Biochemist: An arginine on one of the target's helices lies amid the contacts made by our nanobody binder. The target is a bacterial resolvase/invertase-type recombinase catalytic domain-containing protein.

Its sequence is: MSKYVPLRVACDRLGVHANTIRRWADTGQLPSIRTQGNQRLFDIDSYLKEKEGEKRRKICYCRVSSHKQRDDLERQVEFMRRRYPNHEIITDIGSGLNFKRKGLISILDWVSERTVCEIVVAHRDRLVRFGFDLIEWFGKKFSCEIVVLDENKLSPTEELTRDLLSIIHVFSYRMHGLRKYQREIKEDKDIPKPTTNGDSEEMDGNGSICV

The starting nanobody is: QVQLVESGGALVQPGGSLRLSCAASGFPFSTSDMRWYRQAPGKEREWVAAIIARSGKKTYEDSVKGRFTISRDDARNTVYLQMNSLKPEDTAVYYCAADVSTTGSDGDITILPLHWGQGTQVTVSS

The predicted pose of the binder on its target:
Amino acid sequence: MSKYVPLRVACDRLGVHANTIRRWADTGQLPSIRTQGNQRLFDIDSYLKEKEGEKRRKICYCRVSSHKQRDDLERQVEFMRRRYPNHEIITDIGSGLNFKRKGLISILDWVSERTVCEIVVAHRDRLVRFGFDLIEWFGKKFSCEIVVLDENKLSPTEELTRDLLSIIHVFSYRMHGLRKYQREIKEDKDIPKPTTNGDSEEMDGNGSICV
Amino acid sequence: QVQLVESGGALVQPGGSLRLSCAASGFPFSTSDMRWYRQAPGKEREWVAAIIARSGKKTYEDSVKGRFTISRDDARNTVYLQMNSLKPEDTAVYYCAADVSTTGSDGDITILPLHWGQGTQVTVSS
């Protein structure tokens, strides 16, 4: 909700002289209202929010799952340069299942700092394999819109297949490891040093445990 | 400091030819993608052509394909746009642009801010 404040408070918050505040209000640059007693009140929060949005960064995010797809990454970058000449481009090479991608994490940090107002992706799967709605909700919370250029486009079949195999391998490893531990604990008088399942086994952005 | 200085803009008649040059300094030119954009009065800036440093690939906006040729001279740090068969709709301020990548502190992030020249006016009229 907009909060209207008197002239003294407006001057203090904006760090300018009263005549400047009056001029901005007279020209419509600073939202203001007048009371029944003809006193003017000012909406500083809306003014600052609009100015913050004008200075905030706009980003195109481009991603492929492996270094073998560098030509496709180049094509994504070229498309964004043609369509969005004033946006910065951030690239990642890594699976959409890997939430520790350094480009993605950097963008989310900047969103949380309210320094980014727009993120453009070619399609949803460029951003993440799963959890797009959560990231979109996060962006909205910090006044950052996520723009998807083709809502119906899907990842290349090779990426989908690799991601599915990675999920299957994680489950196969965990189920195999559980059976191994259950048998070894049950049969062995010298219990080996077990690693607990569910510990953070995820790799950093270099892909060691994030499939 | 990144600098891009366009030159070669002029008044020409329809059907004429013009060659634009963009002198570049302050960044590794031979590894940077170079691009041309244009902005007609009252319109948004639009992409015209690009030359990719890694692949050497040249790409063009559909309305200029076959008429314009982008090229680069890495020894002179200069990118060119040869414009042939000029039409009145080619009238615009032409901007040179360069991708100068930056890397985050841990070396894994590619940030591609686009750097712009100041522009050169091309006018095609009879």

Numbering runs sequentially along each chain, without an antibody scheme. What surrounds that arginine?

Structural biologist: Target R81 meets binder R35, Y37, D99, L112 and L114, with D99 supplying a salt bridge. Nearby, the binder's CDR3 loop pairs with a target strand. All structures and outcomes here are computed, not measured.

Biochemist: The first trial combines R35K and S55G. In CDR1, R35 forms a salt bridge with target E78 and rests against R81; in CDR2, S55 grazes target E74. Is the pair likely to harm binding?

Structural biologist: Yes, it is predicted to be very harmful, and no reliable pose emerges. Lysine keeps the charge but may lack arginine's reach and flat packing surface, though glycine could also loosen CDR2. The starting design remains our template, the best so far.

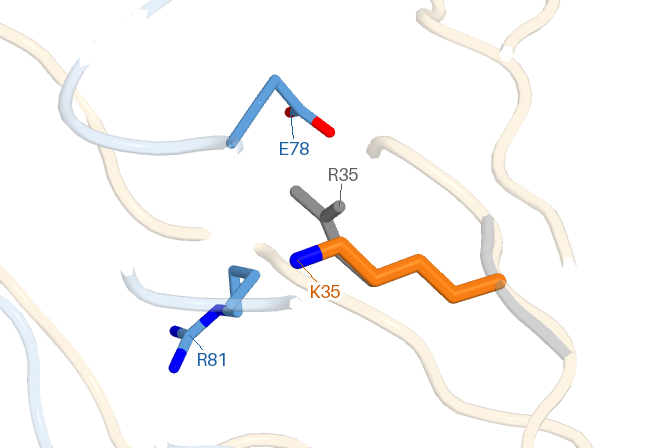
R35K laid onto the template's pose near target E78 and R81, with the old side chain gray, the new one orange and target residues blue. Throughout, dashed lines are the polar contacts of just the one model drawn; the text follows the consensus of the predictions, so the two can differ.

Biochemist: In CDR3, L114 lies against target R81 and P85. What is the impact of L114Q?

Structural biologist: Predicted binding strength increases. Glutamine still leans on R81 and adds hydrogen bonds to it and to the P85 backbone, probably satisfying polar groups that leucine cannot. L114Q joins the template.

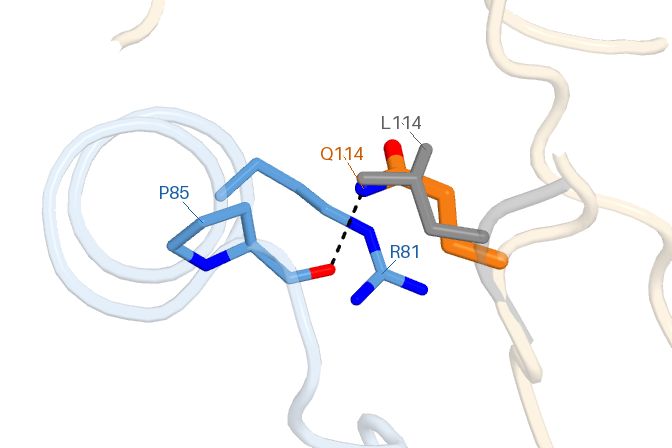
L114Q with target R81 and P85.

Biochemist: Also in CDR3, I109 contacts target K102. How does I109L alter recognition?

Structural biologist: Modelled recognition worsens sharply, leaving no trustworthy pose. The contacts don't explain why moving a side-chain branch costs so much. The template keeps isoleucine.

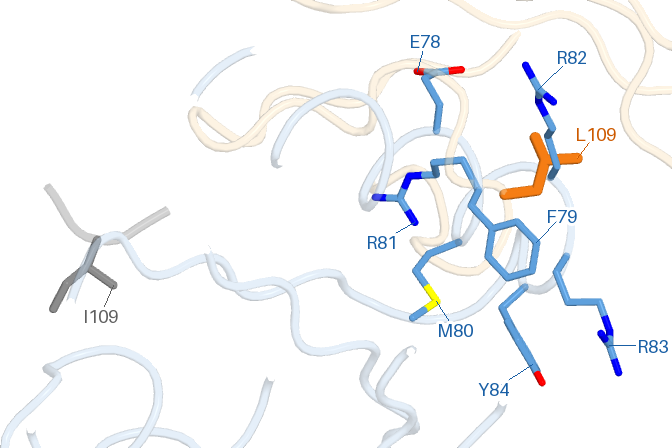
I109L laid onto the template's pose, with target E78 through Y84.

Biochemist: In CDR2, T59 brushes target E78 and R82. Does T59S hurt or help?

Structural biologist: Neither, by prediction. Serine only skims R82, so threonine's methyl group seems dispensable. Elsewhere, binder R54 approaches the similarly charged target R70. The template stands.

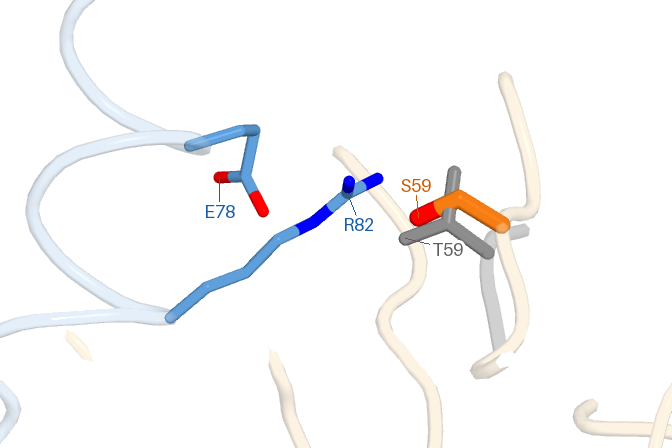
T59S with target E78 and R82.

Biochemist: Binder Q114 hydrogen-bonds to target R81 and the P85 backbone. What's the binding outcome of Q114D?

Structural biologist: A large predicted reduction, without a dependable pose. A negative charge might seem suited to R81, but aspartate is shorter and has no amide to donate a hydrogen bond to the backbone, which may explain the loss. Glutamine stays.

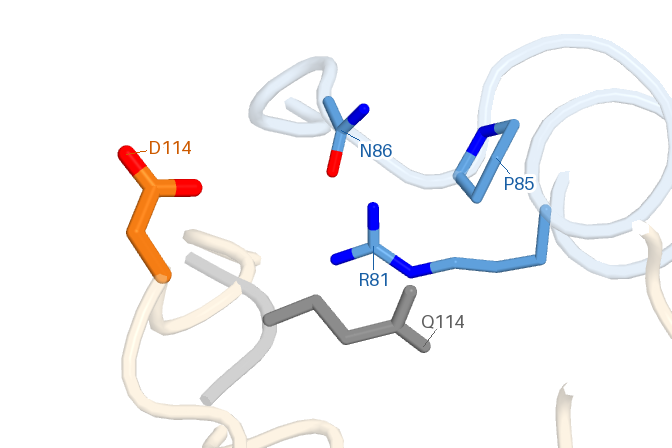
Q114D laid onto the template's pose near target R81, P85 and N86.

Biochemist: Its CDR3 neighbour P113 makes only glancing contact with target R81. Is P113A likely to be harmful?

Structural biologist: Yes, severely so in the prediction. The binder cannot be placed reliably. Proline may help shape the loop, with alanine offering nothing in compensation, but that is an inference. The substitution is dropped.

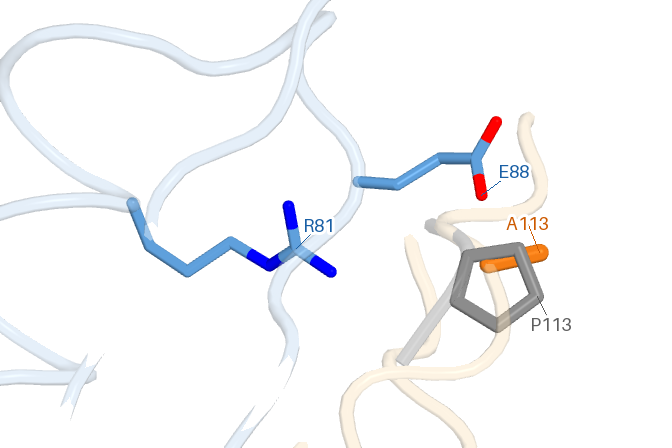
P113A laid onto the template's pose near target R81 and E88.

Biochemist: Return to binder T59, at the fringe of target E78 and R82. What does T59D do to binding strength?

Structural biologist: Computed strength is essentially unaffected. Aspartate gains a salt bridge with R82, but the cost of shedding water, or the nearby E78, may offset it. Threonine remains.

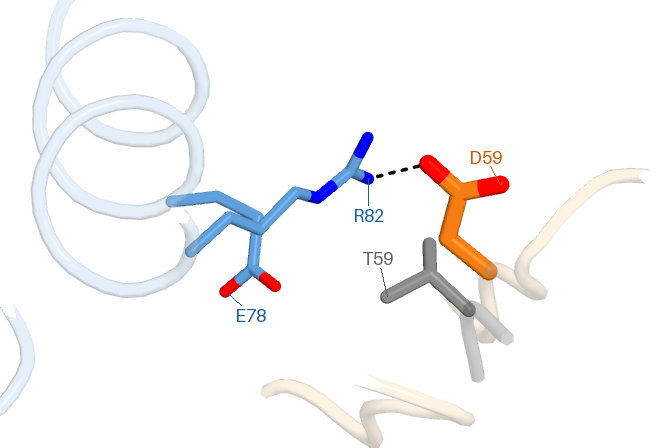
T59D with target E78 and R82.

Biochemist: Binder Q114 reaches both target R81 and the P85 backbone. How does Q114N alter recognition?

Structural biologist: Predicted recognition worsens. Asparagine retains the P85 bond and the packing against R81 but loses the R81 hydrogen bond, plausibly because it is one carbon shorter. A new hydrogen bond from binder W116 to target N86 apparently doesn't compensate. The template is unchanged.

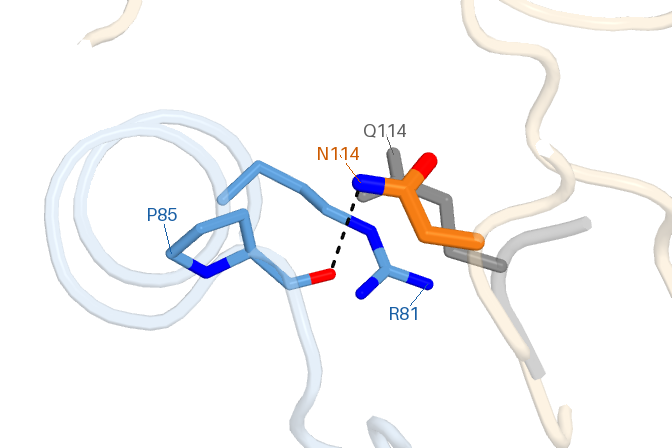
Q114N with target R81 and P85.

Biochemist: Does P113K, replacing the binder proline that grazes target R81, hurt or help?

Structural biologist: It is predicted to help greatly. Lysine lies against E88 on the target strand, and binder W116 hydrogen-bonds to target N86. A long, positive side chain beside glutamate may supply what alanine cannot, although no salt bridge appears. P113K enters the template.

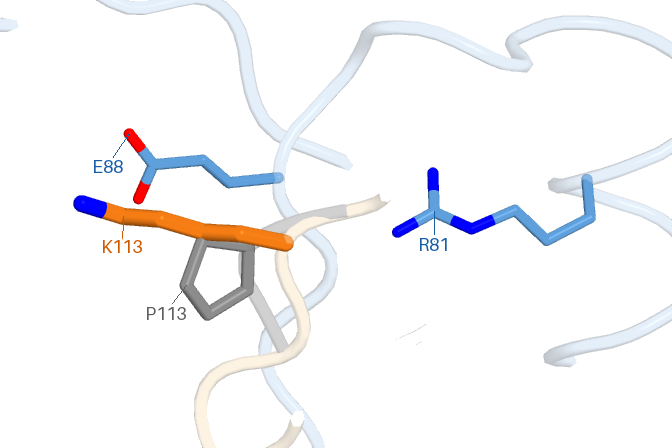
P113K with target R81 and E88.

Biochemist: In CDR2, R54 rests on target R70 and forms salt bridges with D71 and E74. In CDR3, L112 touches target V77 and I89, while its backbone bonds to R81 and I89. What's the outcome of R54Y with L112D?

Structural biologist: A steep reduction in predicted binding, with no credible pose. Tyrosine cannot form those salt bridges, and aspartate would bring charge to a hydrophobic patch. Either could be responsible, and neither is kept.

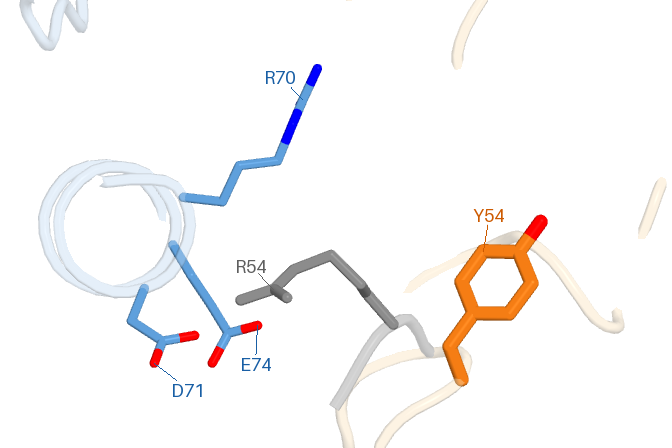
R54Y laid onto the template's pose near target R70, D71 and E74.

Biochemist: In CDR1, P28 has no consistent target contact, while binder I109 now touches target G103. Is P28T with I109W likely to be harmful?

Structural biologist: No, the pair is predicted to be beneficial. T28 makes no lasting contact, but W109 spreads across target D92, K102 and G103. Binder D108 gains hydrogen bonds to target H67 and the I93 backbone, and binder T110 adds one through its backbone to target T91. The broad ring may settle CDR3 against the strand, although this trial cannot separate the substitutions. Both join the template.

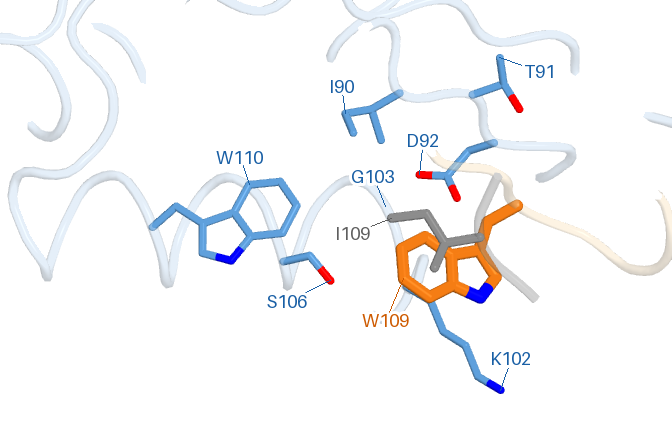
I109W with target residues including D92, K102 and G103.

Biochemist: In CDR3, S105 has no steady partner, and W109 covers target D92, K102 and G103. What is the impact of S105P with W109F?

Structural biologist: Expected binding strength is about the same. P105 also lacks a partner, while phenylalanine keeps target K102 and G103 and trades D92 for I90. A smaller ring seems sufficient, at least in this pairing. Neither is adopted.

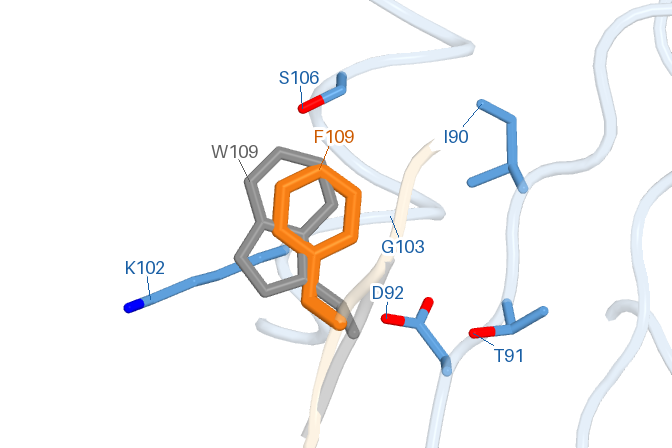
W109F with target residues including I90, D92, K102 and G103.

Biochemist: Binder W109 has those same contacts, and Q114 meets target R81 and the P85 backbone. How does W109F with Q114N alter recognition?

Structural biologist: Modelled recognition is essentially unchanged. F109 again touches target I90, K102 and G103, and N114 preserves glutamine's contacts. In this template Q114 already lacks its hydrogen bond to target R81, perhaps explaining why shortening it now seems tolerable, though the substitutions could offset each other. The template holds.

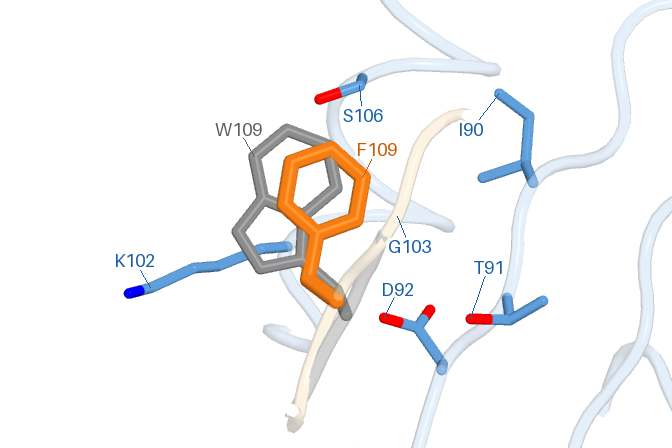
W109F near target I90, D92, K102 and G103.

Biochemist: Binder R35 pairs with target E78 and leans on R81, while I52 in CDR2 sits against target E74 and E78. Does R35Y with I52V hurt or help?

Structural biologist: It hurts predicted binding badly. Y35 keeps target R81 but loses the salt bridge, and V52 reaches only target E74. The pose shifts, separating binder L112 from target V77 and breaking binder Q114's bond to target P85. Losing both grips on E78 is a plausible cause, but the blame cannot be divided. Both are discarded.

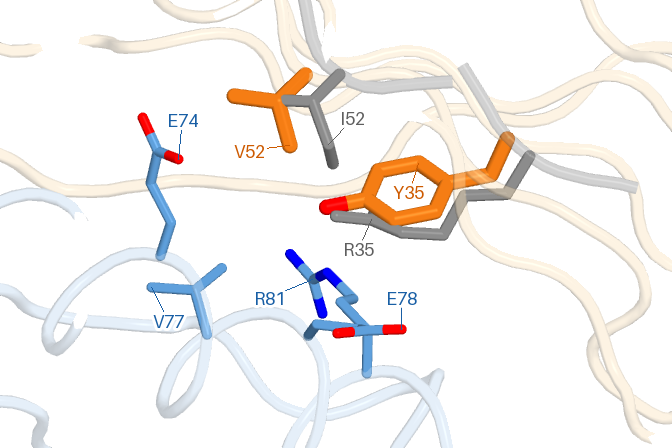
R35Y and I52V with target E74, V77, E78 and R81.

Biochemist: With binder W109 still on target D92, K102 and G103, what's the outcome of W109Y?

Structural biologist: No meaningful shift is predicted. Tyrosine contacts target I90, K102 and G103 and hydrogen-bonds to S106, while binder L112 loses target V77. The gains and losses may cancel, and tryptophan stays.

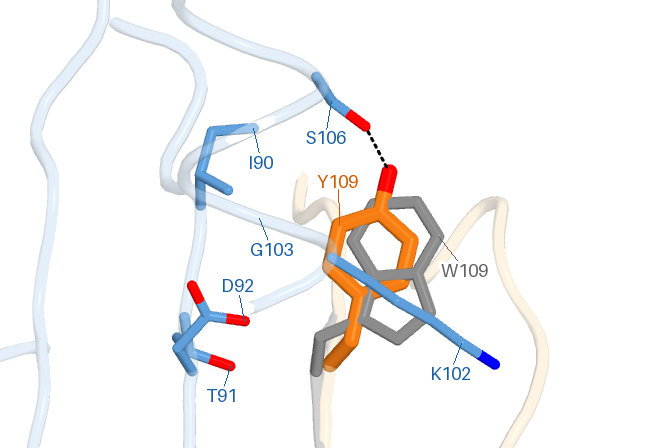
W109Y with target residues including I90, K102, G103 and S106.

Biochemist: Which design is best overall?

Structural biologist: The one carrying P28T, I109W, P113K and L114Q. It is predicted to bind far better than the start, with a confidently modelled interface.

Its sequence is: QVQLVESGGALVQPGGSLRLSCAASGFTFSTSDMRWYRQAPGKEREWVAAIIARSGKKTYEDSVKGRFTISRDDARNTVYLQMNSLKPEDTAVYYCAADVSTTGSDGDWTILKQHWGQGTQVTVSS

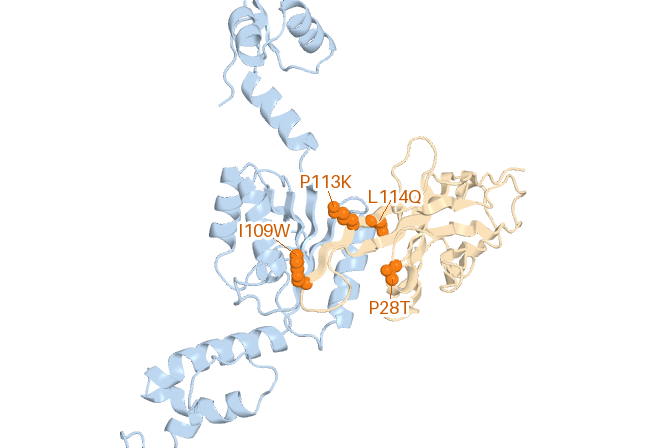
The whole final complex, with the target pale blue, the binder pale orange and side chains that differ from the start as orange spheres.

Biochemist: What does this target want from a binder?

Structural biologist: The predictions favor a CDR3 backbone paired with target I89, T91 and I93, with hydrophobic binder I111 and L112 covering target I90, W110, V77 and I89. They favor an aromatic ring at binder 109, lysine at 113 beside target E88, and an amide at 114, preferably glutamine, for the target's P85 backbone. Along the target helix, they retain binder D99 against R81, binder R35 and I52 against E78, and binder R54 against D71 and E74.

They argue against leucine at binder 109, alanine at 113 and aspartate at 114. From paired substitutions only, they also caution against replacing R35 or R54, shrinking I52 or putting charge at 112. Binder position 59 tolerates small polar alternatives, but even an added salt bridge there brings no predicted gain.